Fitting a nanobody to a BrnT family toxin

How do you grip a surface where charged side chains, which prefer water, lie among greasy ones, which prefer burial? That is the problem at this site on a BrnT family toxin from Luteibacter, where glutamates and histidines mingle with aromatic rings. Every structure and binding outcome here is computed, not measured.

Target sequence: MTGPRFEWDDEKARKNLSKHGITFTSAAEVFKDAWVLEEPDDRDYSEHRHIAIGVANRQTLFVVFTPRGESIRLISARKAARHEFTRYWNNRLLHA

Starting nanobody: QVQLQESGGGLVQAGGSLRVSCAASGRSISDLANAWFRQAPGKEREFLAAMSVSGRTQYGDSVRGRFTISRDYAKNSVDLQLDGLRPEDTAVYYCAALPKFTRVIPEEEMDYWGQGTQVTVSS

Modelled complex:
């Protein structure tokens, strides 16, 4: 009842875990972060891909997703790069 | 190009309810983050509610518990249900689209605004 449903391609989830060490189950927790940052994915001409930068399991993650009605489809997840980490934490500390 | 059009405003007695809708054209509502504001004559524009692409919601303090933001995917709209209306809720209600969603919703960073719909609450 609370929060969105998540879906993903299992093969992409396995590849993401192998490449980045992040499970999609763990990545989904970013959407529970009250301080999550969401914005369009600049690399996506279709404007259907979005990014979320937030904290899950004490890590700051960068998660690519597409909305699917009331569900969220996870595409990839990795640890935030230095500038993404800084942007997230500067915003949170400024307003917290 | 995205266009937003509000509808559903009108006259309602105090204690009543009203649903205002913000229809989007040019893009799917699924790919937009949206906010609702209102402005009464002689007052500054006031934030009411916002919904992110992932469905996260935020509410202004004055309306928390009385107003509910939601999406209607069939109508491609973001709606605001106004319950427990008071004369102080009389205002023009505006829908907007925002490019980024975070806990702080800055009015000046909105991409697109609708034309507004008038809500009038009689005592």

Numbering runs sequentially along each chain, not by an antibody scheme. Every change is in the binder, and each trial is compared with the running best, initially the starting nanobody.

Q: Is the variant with S54R, P99N and R103N predicted to be a stronger binder?

A: No, far weaker, and it finds no reliable pose. In CDR2, S54 originally hydrogen-bonds to target E38 and nestles against target F31, F65 and I72. Arginine may be too large there, though both CDR3 changes could contribute.

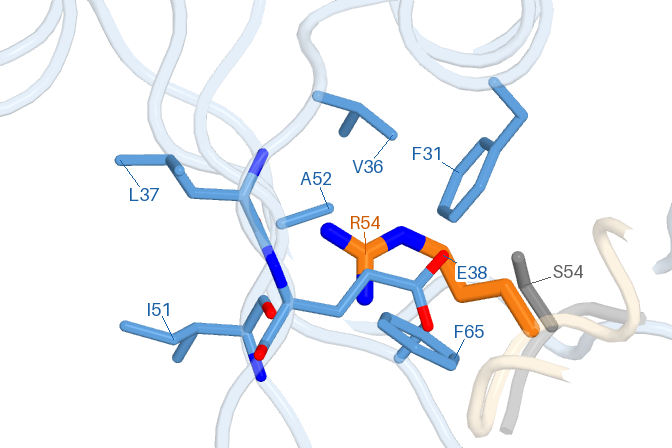
S54R laid onto the earlier pose near target F31, E38 and F65, with the old side chain gray, the new orange and target residues blue. The close-ups each come from a single predicted structure, whose polar contacts are dashed; the text goes by what most predictions agree on, which may be fewer bonds.

Q: How do K100E and T102L, in CDR3, look for binding?

A: Poor; predicted binding deteriorates sharply, with no trustworthy pose. K100 lies against target E39, so glutamate would plausibly bring repulsion. The bulkier leucine, replacing a threonine against target L37, may share the blame.

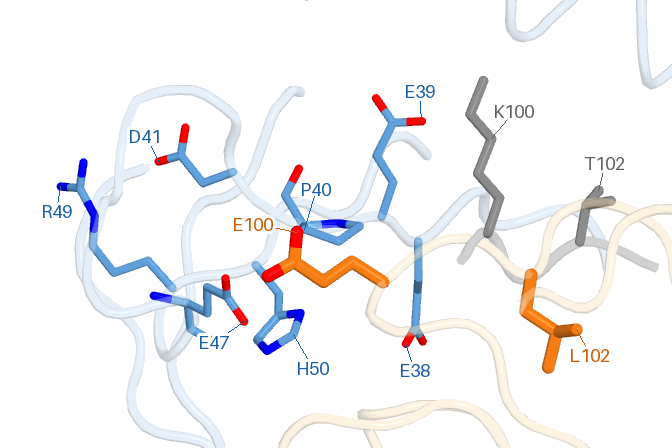
K100E and T102L laid onto the earlier pose near target E38, E39 and P40.

Q: Are D31N, S54A and R103Y bad news for binding?

A: Yes, predicted binding suffers. A54 keeps its packing and backbone bond to target E38 but lacks the hydroxyl that makes a second bond. In CDR1, N31 loses a hydrogen bond to target H48, while Y103 still rests on target W35. Either lost bond could matter.

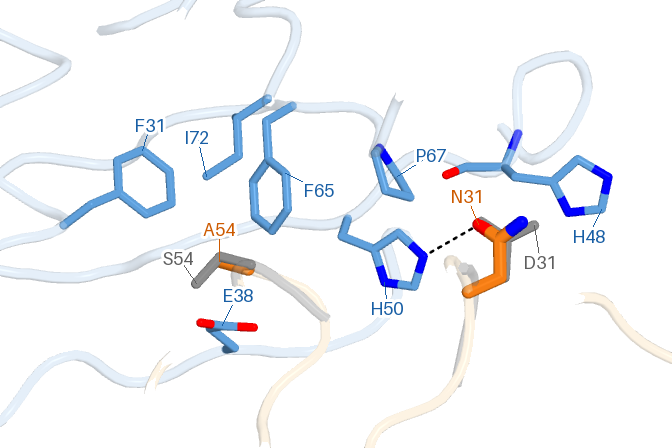
S54A and D31N with target E38, H48, H50 and F65.

Q: Do K100R and T102S improve binding to the target?

A: Yes, in the prediction, and this becomes the running best. R100 still lies against target E39, apparently without lysine's close approach to the positive target R87. S102 only grazes target L37. Arginine's broad charged group may suit the glutamate, but the two effects cannot be separated.

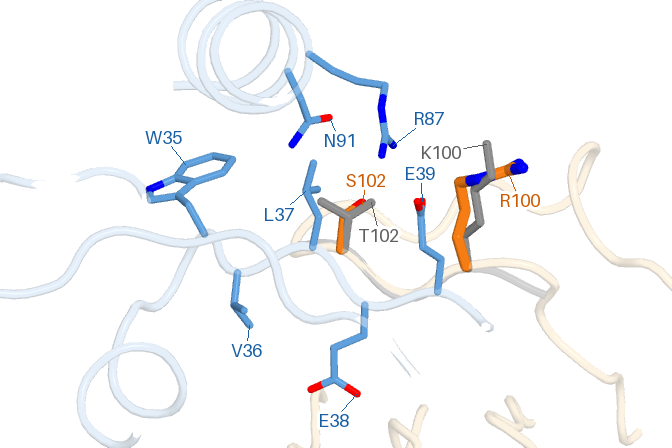
T102S and K100R with target L37, E39 and R87.

Q: Does binding survive S52R, V53Y and V104I intact?

A: No, it is predicted to weaken greatly, and no convincing pose emerges. S52 normally hydrogen-bonds to target E38, V53 fits against target H50, F65 and P67, and V104 meets target H95. Two much larger residues probably crowd CDR2.

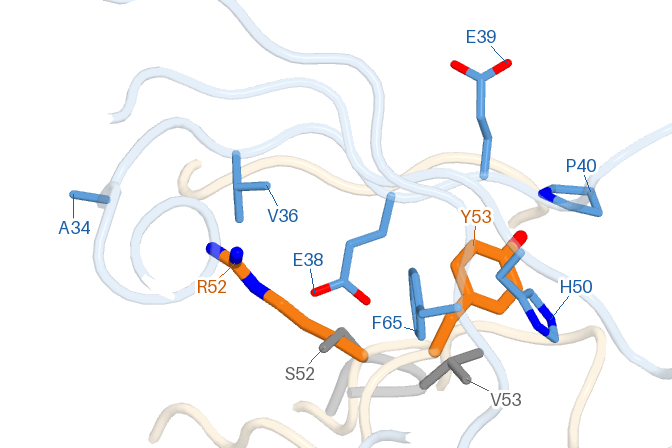
V53Y and S52R with target E38, H50 and F65.

Q: Do D31N, P99Y and P106R make a stronger binder?

A: Yes, stronger as modelled, and all three enter the running best. Y99 lays its ring against target P40, which proline only brushed. R106 newly touches and hydrogen-bonds to target H95, and R103 picks up target A34. N31 gives up its bonds to target H48 and H50, so the CDR3 gains seem the likelier cause.

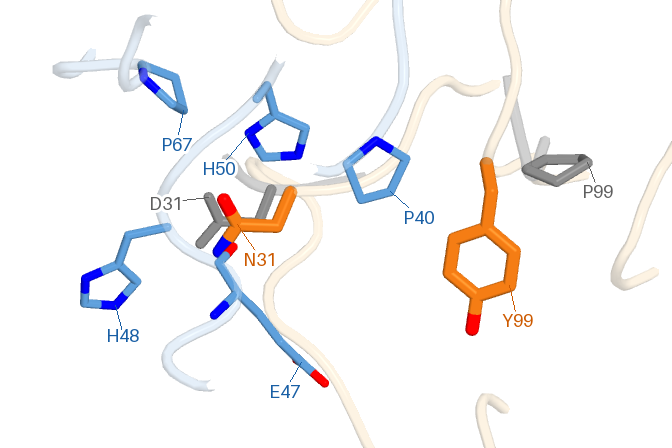
D31N and P99Y with target P40, H48 and H50.

Q: How do R27N, S52R and V53L look for binding?

A: Poor; computed binding falls steeply. In CDR1, N27 loses the salt bridge to target E47. R52 touches target E38 without serine's hydrogen bond, and L53 trades target F65 and P67 for E38, E39 and P40. Opposite charge alone seems no substitute for fit.

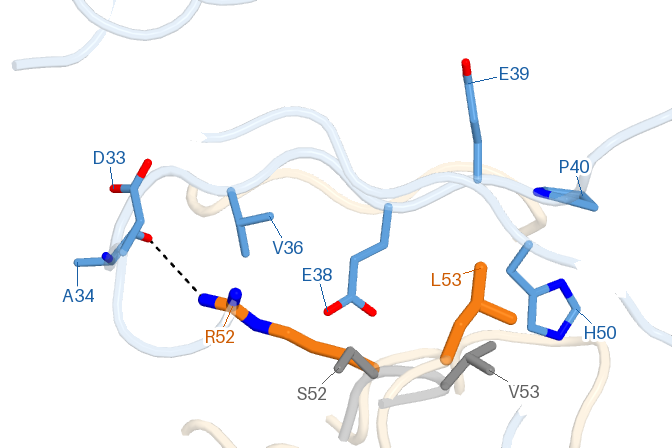
V53L and S52R with target E38, P40 and H50.

Q: Are G55R and R103P bad news for binding?

A: No, the predicted news is neutral, and the running best stands. R55 gains a salt bridge to target E70, while P103 keeps target W35 but loses A34, and S54 slips off target I72. Gains and losses may cancel.

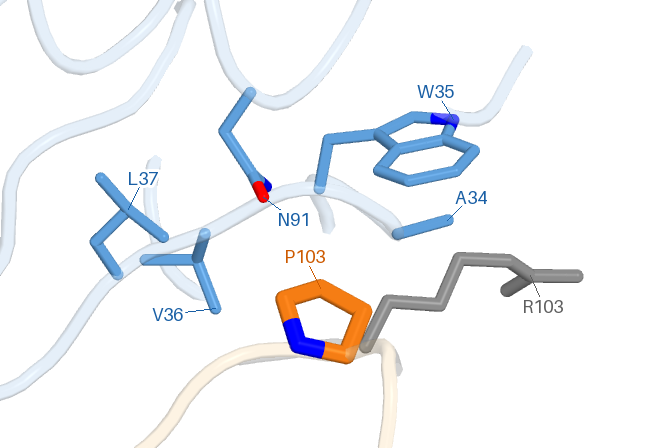
R103P with target A34 and W35.

Q: Do R27Y, S102V and R106I improve binding?

A: No, they make predicted binding much worse. V102 settles against target L37, but Y27 lets go of target E47 and I106 lets go of target H95. A little hydrophobic packing apparently cannot repay both polar losses.

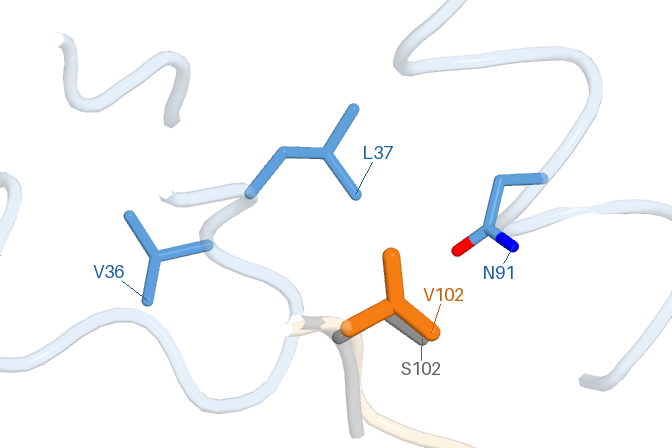
S102V with target V36, L37 and N91.

Q: Does binding survive R27K and F101I intact?

A: Yes, essentially intact in the model, though the running best stays. I101 preserves the backbone-to-backbone bond with target E38, which needs no ring. K27 loses steady contact with target E47, suggesting that this salt bridge is dispensable, at least while the positive charge remains.

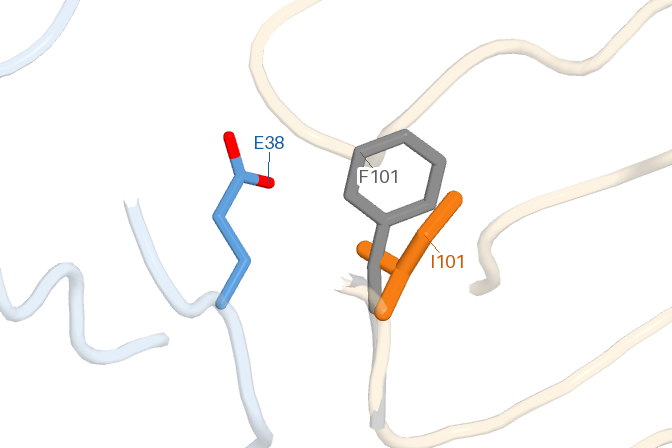
F101I with target E38.

Q: Is the S52K, R56L variant a stronger binder?

A: No, it is predicted to be weaker. K52 touches target E38 without hydrogen-bonding to it. In CDR2, R56 bonds to the backbone of target F31, K32 and D33; leucine's side chain cannot, and leans on target P4 and F31 instead. Both changes exchange directed bonds for simple contact.

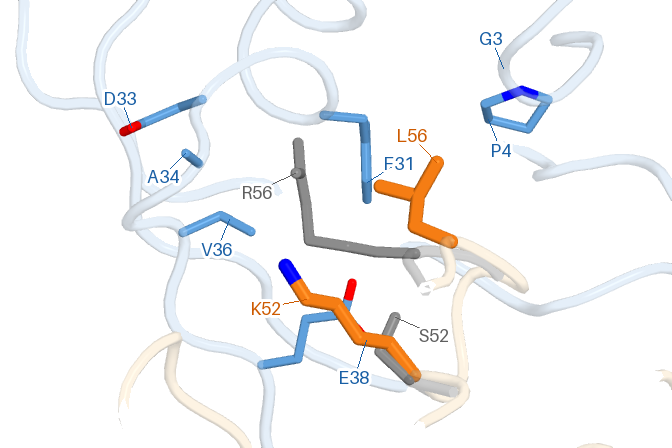
R56L and S52K with target P4, F31, D33 and E38.

Q: How do N31I and S52G look for binding?

A: Poor; modelled binding declines. I31 gains a backbone bond to target H50 and touches target E47, which R27 stops packing against. G52 has no hydroxyl for target E38, so shrinking this position may be costly too.

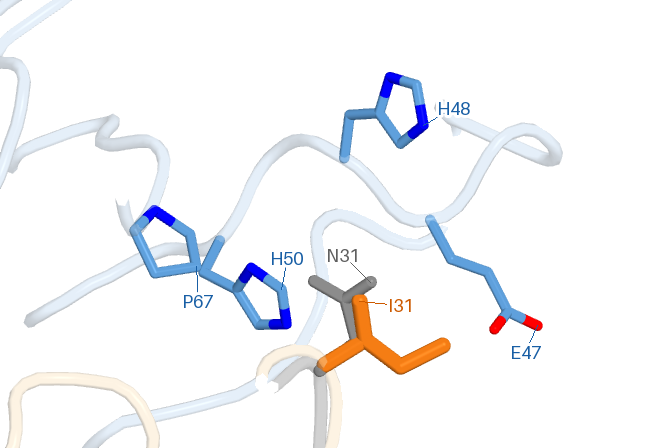
N31I with target E47, H48 and H50.

Q: Are R100Y, S102T and R106P bad news for binding?

A: Yes, predicted binding suffers badly. In the running best, R100 now forms a salt bridge with target E39, despite lying near target R87; tyrosine keeps only the packing. P106 loses target H95, while T102 makes the same faint contacts as serine. The lost arginines are the natural suspects.

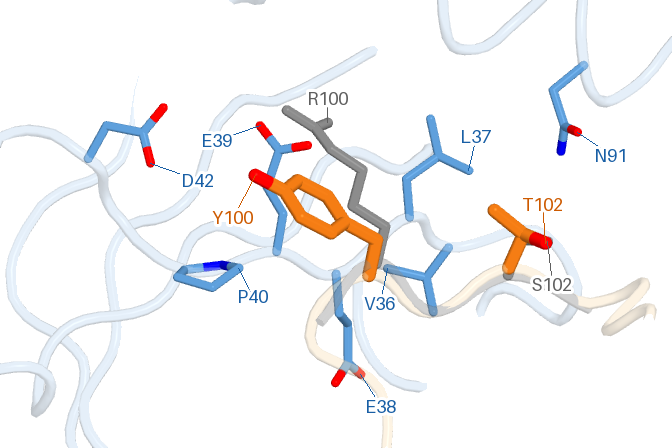
R100Y and S102T with target L37, E39 and N91.

Q: Do S52T, R100N and V104L improve binding?

A: No, they make computed binding worse. T52 keeps the hydrogen bond to target E38, and L104 still meets target H95. But the short, neutral N100 hardly reaches target E39, and R56 loses its bonds to the target backbone, either of which could explain the decline.

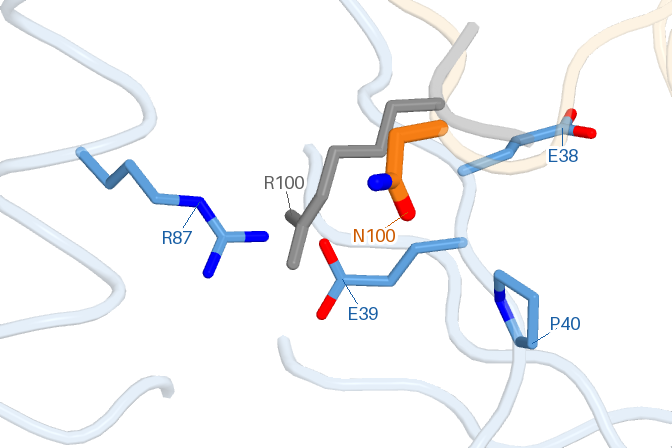
R100N with target E38, E39 and R87.

Q: Does binding survive N31T and R100W intact?

A: No, it weakens in the prediction. T31 gains a backbone bond to target H50, while W100 covers target E39 without a salt bridge. Bulk seems unable to replace charge here.

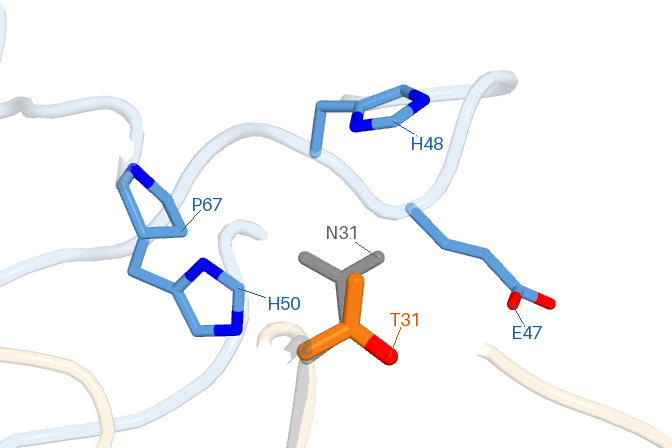
N31T with target E47, H48 and H50.

Q: Is the variant with R56K, F101W and V104P a stronger binder?

A: Yes, it is predicted to be stronger and becomes the running best. K56 keeps the bond to the backbone of target D33 and adds packing on target V36. W101 keeps its backbone bond to target E38 and now lies against that residue too. P104 holds target H95, perhaps stiffening CDR3, while R103 gains a backbone bond to target N91. These gains seem to outweigh a few lost contacts, though no single change can claim the credit.

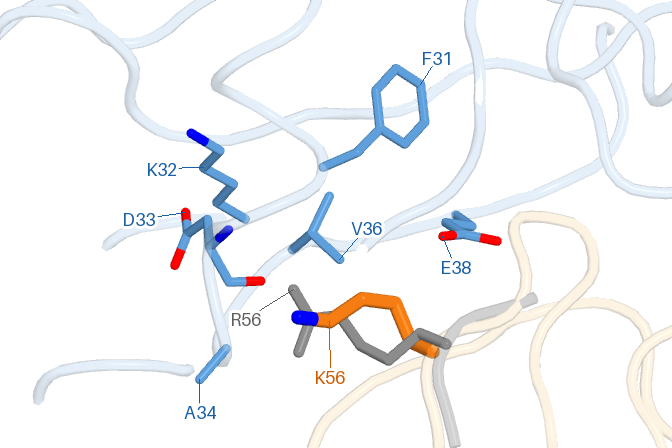
R56K with target F31, D33 and V36.

That design is the overall best, with a confidently modelled interface and predicted binding far better than the start. It carries D31N, R56K, P99Y, K100R, F101W, T102S, V104P and P106R.

Final sequence: QVQLQESGGGLVQAGGSLRVSCAASGRSISNLANAWFRQAPGKEREFLAAMSVSGKTQYGDSVRGRFTISRDYAKNSVDLQLDGLRPEDTAVYYCAALYRWSRPIREEEMDYWGQGTQVTVSS

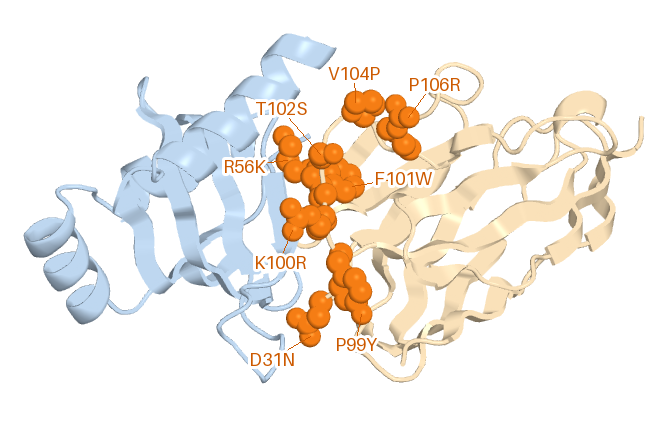
The final complex, with the target pale blue, the binder pale orange and side chains that differ from the start as orange spheres.

So what does this target want? Since changes always come in groups, each preference is an inference. The predictions favor a compact CDR2 around target E38: serines at binder positions 52 and 54 supply hydroxyls, and valine at 53 fits against target H50, F65 and P67. At binder position 56 they favor a long, positive hydrogen-bond donor that reaches the backbone of target D33.

In the binder's CDR3, they favor tyrosine at 99 against target P40, arginine at 100 for target E39, and tryptophan at 101, whose backbone pairs with target E38. Proline at 104 suits target H95. Arginine at 106 also appears worth keeping, although its own contact with target H95 is not evident in the final model.

The predictions discourage bulk at binder positions 52 to 54, a neutral or acidic residue at 100, and trading the polar contacts at 56 or 106 for hydrophobic side chains.